# Designing a minibinder against an Archaeoglobus DUF2118 domain-containing protein

Target sequence: MQMRELDFRTIKEEWVHVHLEDGTVIRFKSVLTRVFDTGQRDPIGEVIYRIDSQNVVVARAPDELKGQPSEFIPPIHEIAKKKRPTAVKIRAIVGDEWNEYELEDGSRIRIKTVITKVLRLDGYFDAYGNPIYVIQSQMVVAT

Starting binder: SGFSFLSGADIEKDEEENTLRVRYISKEDAERVKAEIEKYDPEVTVEIEPDPDNPDFGYLNITAKDDLDITHILLEEILNQ

A model of the two together, with the target as the first chain:
């Protein structure tokens, strides 16, 4: 309510390729959608922004992990509760994980989405036969 | 749909306490998220910790009973609606 939405332009927002130990490669990016000046400042006087983003996750699994596309995919948490997700180790991350934007208030912000865990869900497959993957991450914002 | 974060913090995990901590900027949204988590998983504890300096801001402290990863998935689904 007290916040002011800021326009922005994208300086850098690239795909990252996450190579998993199960042979799957995930094409991943975080897309900035909205930025707000909250009106608050941190202890060193920097603007506290509200950042709304959307993660895009596209899995390409090897044939041996593919299956019959599911007619219906329930909410992800329901799938996870039925059968415990498999934690899949990350072999390598290729690409620049830092995004960069220029805000209408003249500030530059850099956002890194640090991937902390990859989970594979069993029992369902997307329209291309890939398993469902969940990316867990932490966001680091630098101004 | 997507993630909403405040700069400098997002969803924080504490694996020793089996908790997630997420900053909110609307008390109404915090109460809605709490109610939805409790609806879908009543064994999860959600506590609202208001910021003493700004009553619309604060933290949700979410304690999973068993698997923190499953609770994290549920939280993200709710936040992305």
């Amino acid at each position: 309510m007290q916040m002011r939405e800021l326009d922005f332009r994208t300086i850098k927002e690239e795909w990252v390729h996450v190579h998993l130990e199960d042979g799957t490669v995930i094409r991943f990016k975080s897309v900035l959608t909205r930025v707000f000046d909250t009106g608050q400042r941190d202890p060193i006087g920097e603007v506290i922004y509200r950042i709304d983003s959307q993660n895009v996750v596209v899995a390409r699994a090897p044939d041996e992990l593919k299956g019959q596309p599911s007619e219906f995919i329930p909410p992800i948490h329901e799938i996870a509760k039925k059968k415990r997700p498999t934690a899949v180790k990350i072999r390598a991350i290729v690409g620049d994980e830092w995004n960069e934007y220029e805000l209408e208030d003249g500030s530059r912000i850099r956002i890194k989405t640090v991937i902390t865990k990859v989970l594979r869900l069993d029992g369902y497959f997307d329209a291309y036969g890939n398993p469902i993957y969940v990316i867990q991450s932490q966001m680091v914002v630098a101004t | 749909s997507g993630f909403s974060f405040l700069s400098g913090a997002d969803i924080e995990k504490d694996e020793e306490e089996n908790t997630l901590r997420v900053r909110y900027i609307s008390k109404e949204d915090a109460e809605r998220v709490k109610a939805e988590i409790e609806k879908y998983d009543p064994e999860v504890t959600v506590e609202i910790e208001p910021d003493p300096d700004n009553p619309d801001f604060g933290y949700l402290n979410i304690t999973a009973k068993d698997d923190l990863d499953i609770t994290h998935i549920l939280l993200e689904e709710i936040l992305n609606q």

All structures and effects described here came from computation, and none was measured experimentally.

## Step 1

Glu12Arg/Asp67Tyr/Asp69Leu was expected to reduce affinity relative to the starting binder, which remained the reference. The new complex could not be modelled reliably. Binder Asp67 and Asp69 had formed salt bridges with target Arg84 and Lys117, so removing both negative charges was a plausible cause.

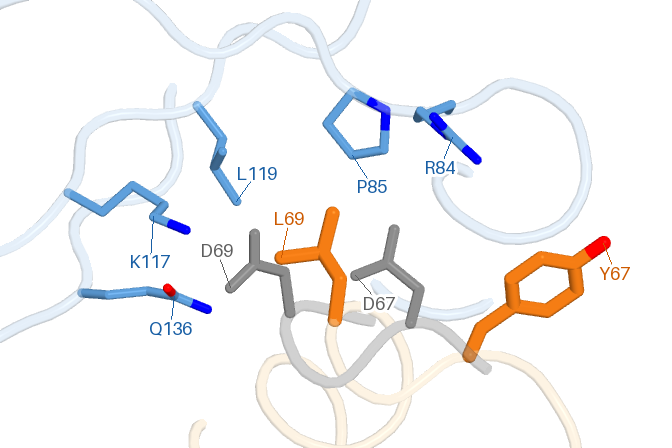
Binder swaps Asp69Leu and Asp67Tyr (old side chains gray, new orange) near target Arg84, Lys117, Leu119 and Gln136 (blue). Dashes in these pictures mark polar contacts in a single prediction; only those that persist from model to model count as bonds in the text.

## Step 2

Ile11Asp/Asp69Thr/Ile70Val/Glu77Arg was expected to reduce affinity sharply, and its placement was uncertain. It removed the charge facing target Lys117 and put arginine where binder Glu77 had accepted hydrogen bonds from the backbone of target Ile76 and His77. Either could have hurt.

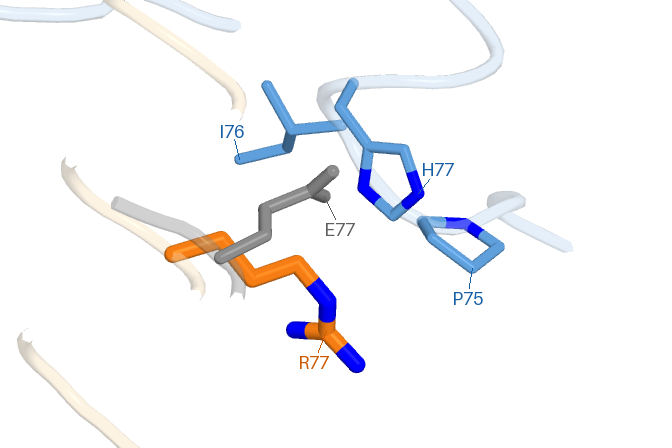
Binder Glu77Arg beside target Pro75, Ile76 and His77.

## Step 3

With Phe3Thr/Phe5Asn/Asp67Gln/Ile73Lys, a large drop in affinity was expected. No dependable binding mode emerged. Ile73, on the binder's second helix, had nestled against target Ile76, His77 and Leu119, a largely hydrophobic patch that probably suited lysine poorly.

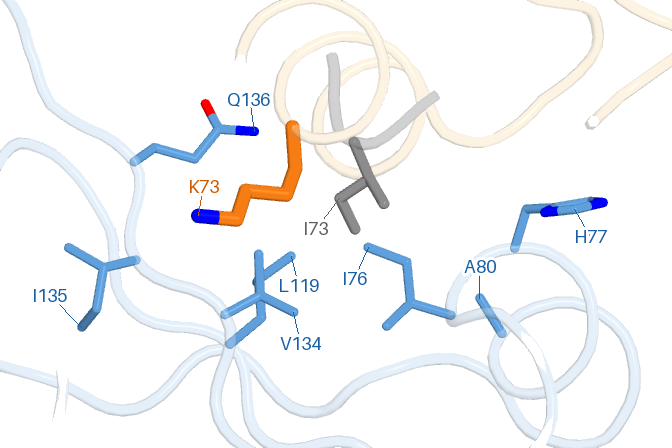
Binder Ile73Lys among target residues including Ile76, His77 and Leu119.

## Step 4

Phe3Tyr/Arg23Gln/Asn54Tyr was expected to leave affinity essentially unchanged, so the reference stood. The binder's new Tyr54 lay against target Gln40 and hydrogen-bonded to the Arg41 backbone, but binder Ile25 lost target Met3. Neither Tyr3 nor Gln23 engaged the target consistently.

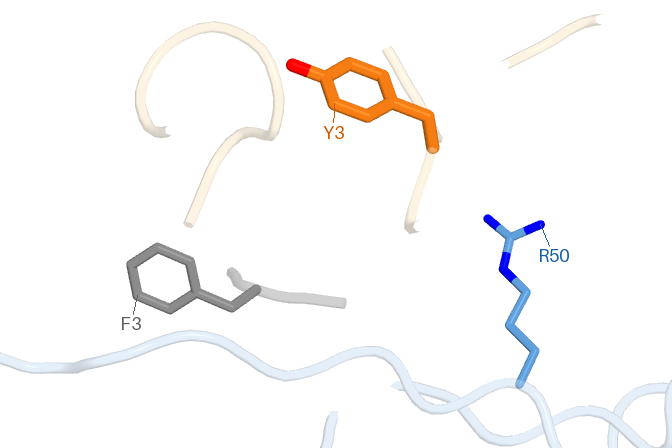
Binder Phe3Tyr near target Arg50, with the old binder superimposed on the new pose.

## Step 5

Ile11Met/Phe57Met/Ile73Thr/Leu74Lys was expected to reduce affinity greatly, and the binder could not be placed with confidence. Binder Ile73 and Leu74 had both covered target His77. Making them polar likely weakened that hydrophobic face, though replacing Phe57 against target Gln40 may also have mattered.

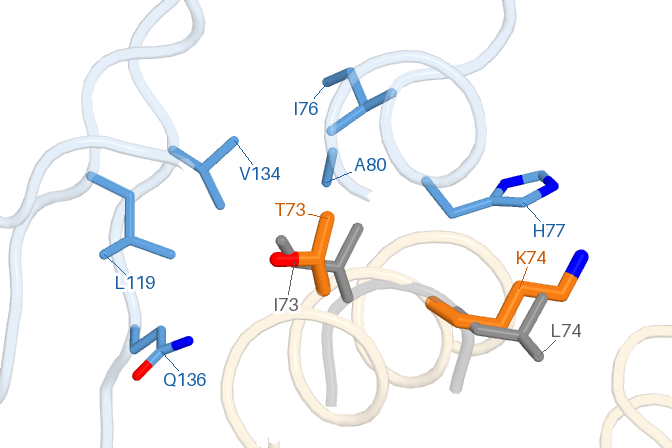
Binder Ile73Thr and Leu74Lys near target Ile76, His77 and Leu119.

## Step 6

Little change in affinity was expected from Phe3Met/Phe5Tyr/Glu77Tyr, and it was not kept. Binder Tyr77 gave up the glutamate's hydrogen bonds but still rested on target Pro75 and His77, suggesting that those bonds were dispensable when an aromatic ring covered the site. Binder positions 3 and 5 stayed peripheral.

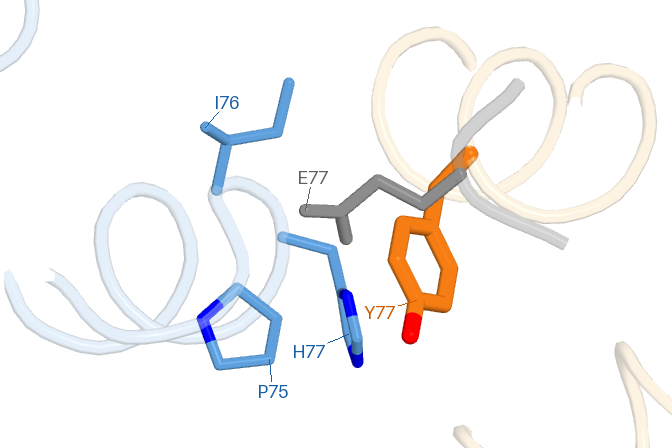
Binder Glu77Tyr with target Pro75, Ile76 and His77.

## Step 7

Ser4Ala/Ile70Leu/Ile73Val/Glu77Arg brought a steep expected loss of affinity, without a trustworthy model of the complex. A shorter side chain at binder position 73 may have underfilled the patch around target Leu119, but Arg77 was again an equally reasonable suspect.

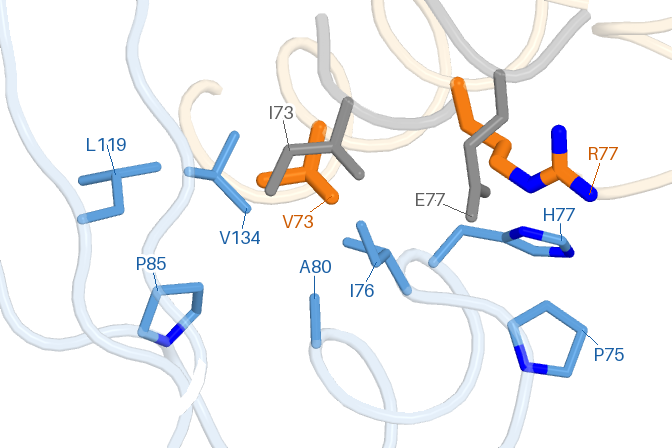
Binder Ile73Val and Glu77Arg near target Pro75, Ile76, His77 and Leu119.

## Step 8

Asp10Pro/Ile11Leu/Leu74Gln was expected to reduce affinity. Yet binder Leu11 kept the backbone hydrogen bond to target Gln138, Gln74 still touched target His77, and binder Asp41 gained a salt bridge to target Lys81. The contacts did not explain the decline.

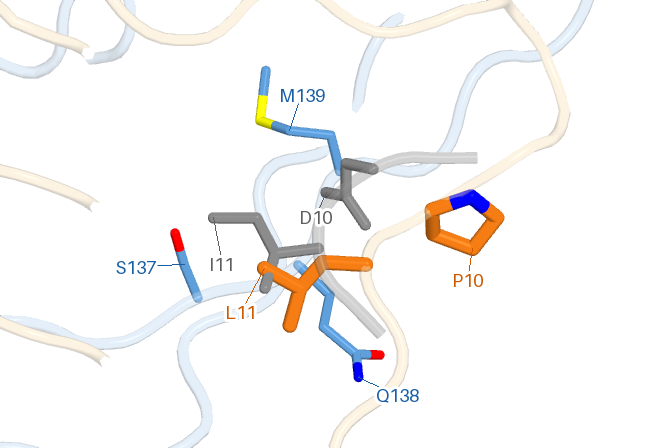
Binder Asp10Pro and Ile11Leu alongside target Ser137, Gln138 and Met139.

## Step 9

Gly2Ala/Phe3Tyr/Ala9Gly/Ile70Val was expected to enhance affinity and became the reference. The binder's N-terminus, previously only grazing the target, now paired with it as a β-strand: Ser1 bonded backbone to backbone with target Val47 and Tyr49, and Tyr3 with target Tyr49 and Ile51. Ser1 also hydrogen-bonded to target Asp42, while Ala2 tucked against target Tyr49, Ile51 and Val141.

Further along, binder Gly9 bonded to the backbone of target Met139, and Val70 sat against target Ala80 and Lys81. The strand pairing probably drove the gain. Tyr3 had not produced it in step 4, so that swap alone seemed insufficient.

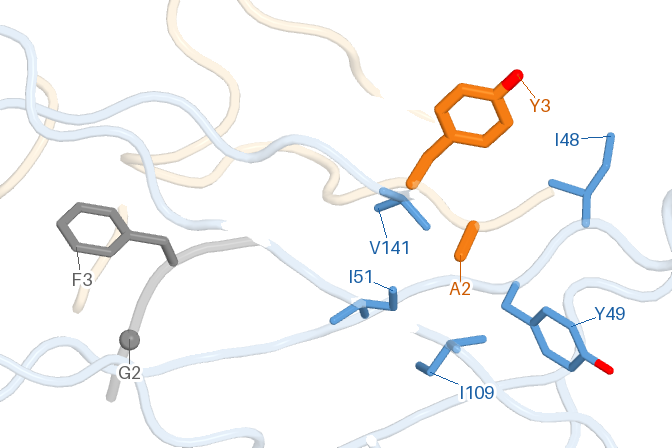
Binder Phe3Tyr and Gly2Ala with target Ile48, Tyr49, Ile51 and Val141, the old binder overlaid on the new pose.

## Step 10

Ala2Arg/Val70Leu/His72Ile was expected to reduce affinity against this new reference. The binder shifted, Arg2 left the site that alanine had occupied, and Ser1 lost its strand pairing. A long, charged side chain probably fitted that hydrophobic spot badly. Binder Ile72 also lacked the histidine's hydrogen bond to target Gln136.

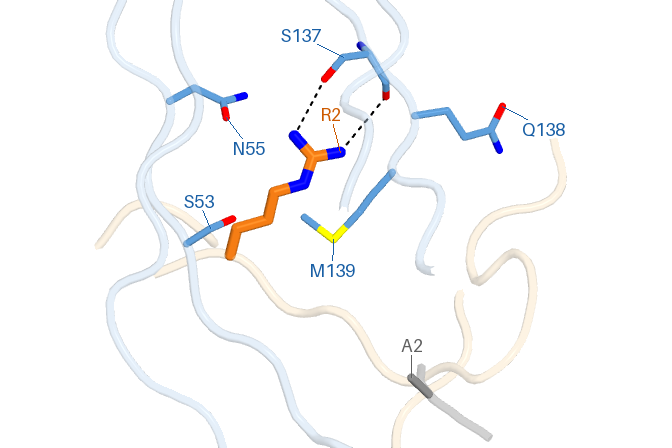
Binder Ala2Arg near target Ser53, Asn55 and Met139, with the old binder superimposed on the new pose.

## Step 11

Lower affinity was expected for Ala2Gly/Tyr3Phe/Val70Ile/His72Phe. With binder positions 2 and 3 back to their starting residues, the N-terminal pairing disappeared, perhaps partly because glycine is a poor strand former. Binder Ile70 kept the valine's contacts, while Phe72 touched target Gln136 without hydrogen-bonding to it.

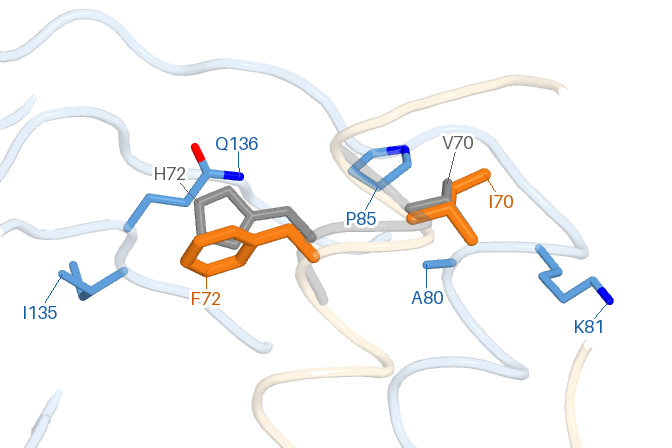
Binder Val70Ile and His72Phe with target Ala80, Lys81 and Gln136.

## Step 12

Gly8Pro/His72Tyr/Glu76Gln was expected to enhance affinity substantially and was carried forward as the reference. Binder Tyr72 stayed against target Gln136 and traded the hydrogen bond there for one to the Ser137 backbone. Binder Gln76 bonded to the backbone of target Ile135, which glutamate had only brushed. Both new side chains can donate hydrogen bonds, which plausibly suited an exposed strand edge.

Pro8 made no lasting contact but may have shaped its loop: binder Gly9 switched from target Met139 to Ser137, and Asp10 settled against target Met139. The individual contributions could not be separated.

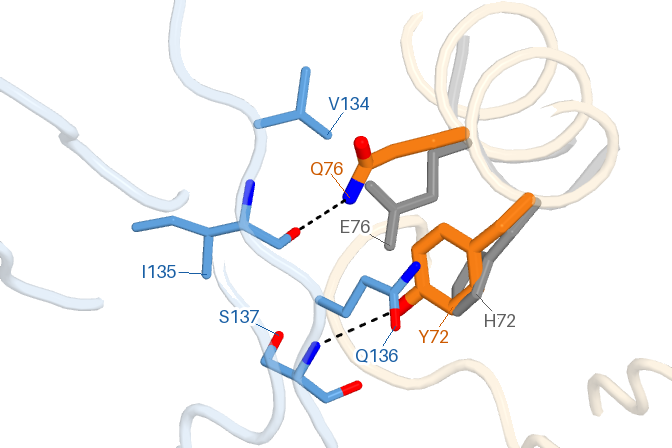
Binder His72Tyr and Glu76Gln along target Val134, Ile135, Gln136 and Ser137.

## Step 13

Ala2Asn/Ser4Asn/Gly9Val/Ile25Phe was expected to reduce affinity. The binder moved, both asparagines disengaged, and Ser1 lost its backbone pairing. Binder Val9 found target Gln138 and Met139, and Phe25 spread over target Met3, Thr38 and Arg50, but these gains apparently did not offset the loosened strand.

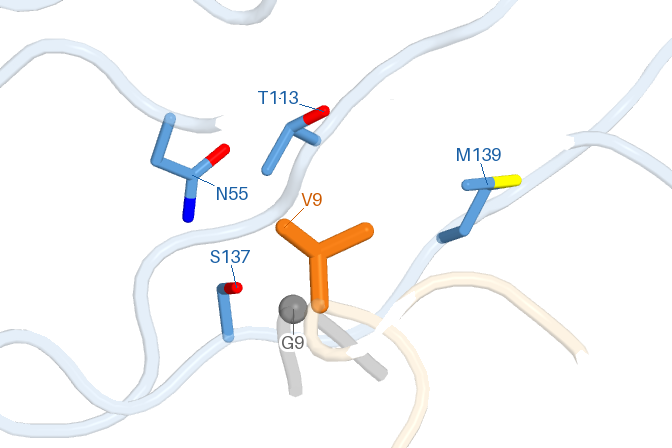
Binder Gly9Val near target Asn55, Thr113, Ser137 and Met139.

## Step 14

For Ser7Thr/Asp10Gly/Tyr40Leu/Ile73Leu, the expectation was reduced affinity. Binder Gly10 lost the aspartate's hold on target Met139, and neighbouring Gly9 released target Ser137. Leu73 kept target Ile76 and Val134 but no longer reached His77 or Leu119, hinting that shape mattered there as well as hydrophobicity.

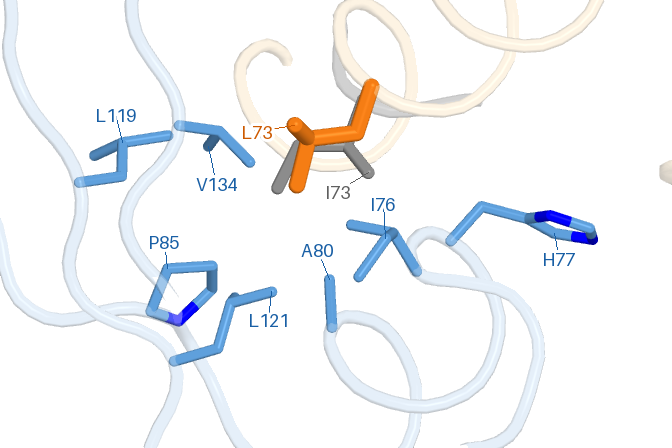
Binder Ile73Leu among target Ile76, His77, Leu119 and Val134.

## Step 15

Ser1Gln/Asp67Gln/Asp69Gln was expected to reduce affinity severely. Binder Gln1 came away from the target, and neutralizing the aspartates broke their salt bridges to target Arg84 and Lys117. Binder Glu15 picked up Lys117, and Gln69 retained target Leu119 and Gln136, apparently without making up for those losses.

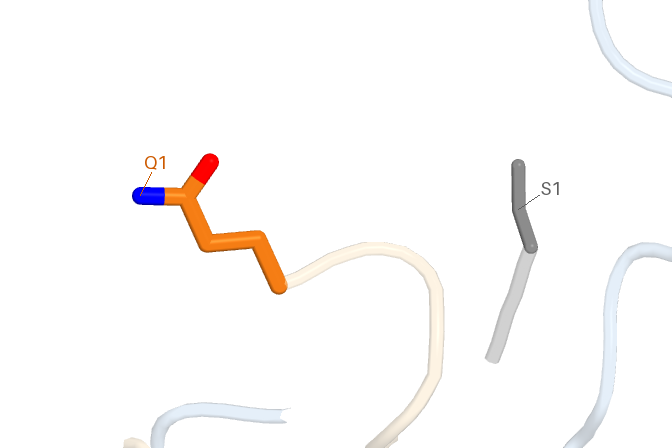
Binder Ser1Gln, with the old binder overlaid on the new pose and no target residue close enough to draw.

## Step 16

A large fall in affinity was expected with Ser1Gly/Phe57Ile/Tyr72Leu. Binder Gly1 lost both the strand pairing and the bond to target Asp42, Ile57 only skimmed target Gln40, and Leu72 had no hydroxyl to offer target Ser137. Several anchors weakened together, so none could be singled out.

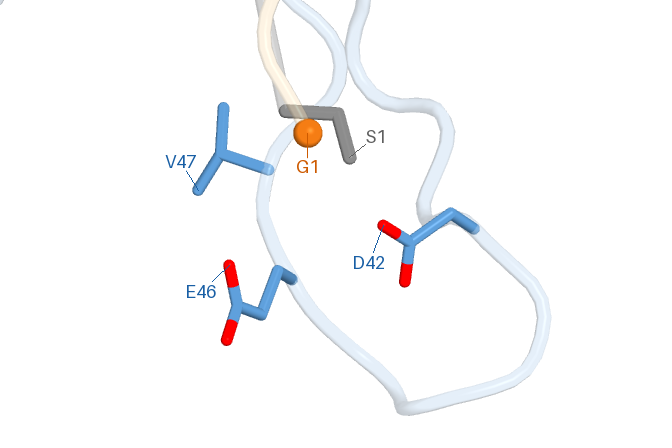
Binder Ser1Gly near target Asp42, Glu46 and Val47.

## Step 17

Ser4His/Tyr72Phe/Ile73Phe/Glu77Arg was expected to reduce affinity drastically, and its binding mode was unresolved. It removed the binder's Tyr72 hydroxyl, reintroduced Arg77 and put a bulky ring at position 73, possibly crowding target Ile76, Leu119 and Val134.

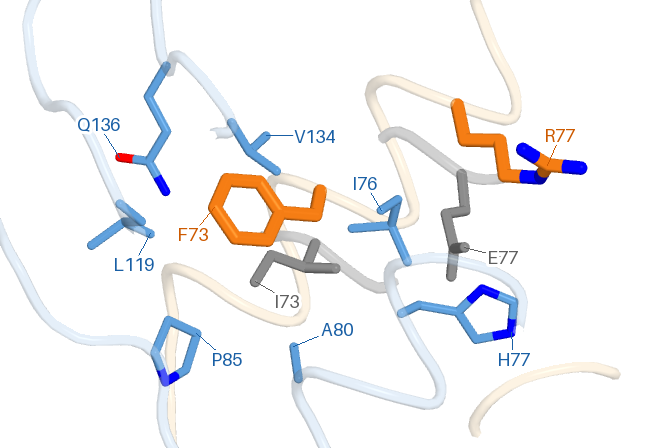
Binder Ile73Phe and Glu77Arg near target Ile76, His77, Leu119 and Val134.

## Step 18

Ser4Tyr/Phe5Ser/Asp10Pro/Asp67Asn was expected to leave affinity much lower. Binder Tyr4 stayed on target Met139, and Ser5 exchanged packing against target Arg50 for hydrogen bonds to Ile51 and Asp52. However, binder Pro10 lost the bond to target Met139, Asn67 lost the salt bridge to target Arg84, and the N-terminal pairing frayed. Together these probably outweighed the new bonds.

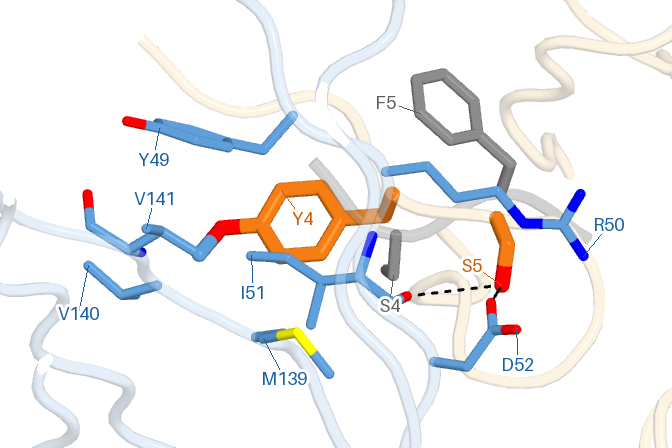
Binder Ser4Tyr and Phe5Ser with target Arg50, Ile51, Asp52 and Met139.

## The resulting design

The best design was the reference from step 12, carrying Gly2Ala/Phe3Tyr/Gly8Pro/Ala9Gly/Ile70Val/His72Tyr/Glu76Gln. Its interface was modelled confidently, and its expected affinity was far above that of the starting binder.

Final binder: SAYSFLSPGDIEKDEEENTLRVRYISKEDAERVKAEIEKYDPEVTVEIEPDPDNPDFGYLNITAKDDLDVTYILLQEILNQ

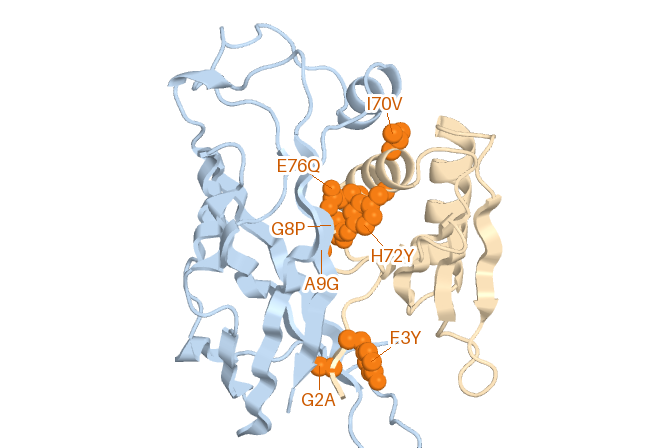
The whole final complex, with the target pale blue, the binder pale orange and side chains differing from the start as orange spheres.

## What this target wants

The predictions favored a binder that engaged the backbone of the target's strands. Binder Ser1, a small Ala2 and Tyr3 paired along target Val47 to Ile51, while Gly9 and Asp10 held target Ser137 and Met139. Hydrogen-bond donors at binder positions 72 and 76, tyrosine and glutamine, reached target Ser137 and Ile135.

On the binder's second helix, they favored isoleucine at 73 against target Ile76, His77, Leu119 and Val134, flanked by hydrophobic Val70 and Leu74. Acidic residues at binder positions 67 and 69 complemented target Arg84 and Lys117, and position 77 tolerated glutamate or tyrosine.

The predictions disfavored replacing Ser1 or Ile73, large or polar residues at binder position 2, neutralizing Asp67 or Asp69, purely hydrophobic residues at 72, and arginine at 77. Because swaps always came in groups, these preferences remained inferences.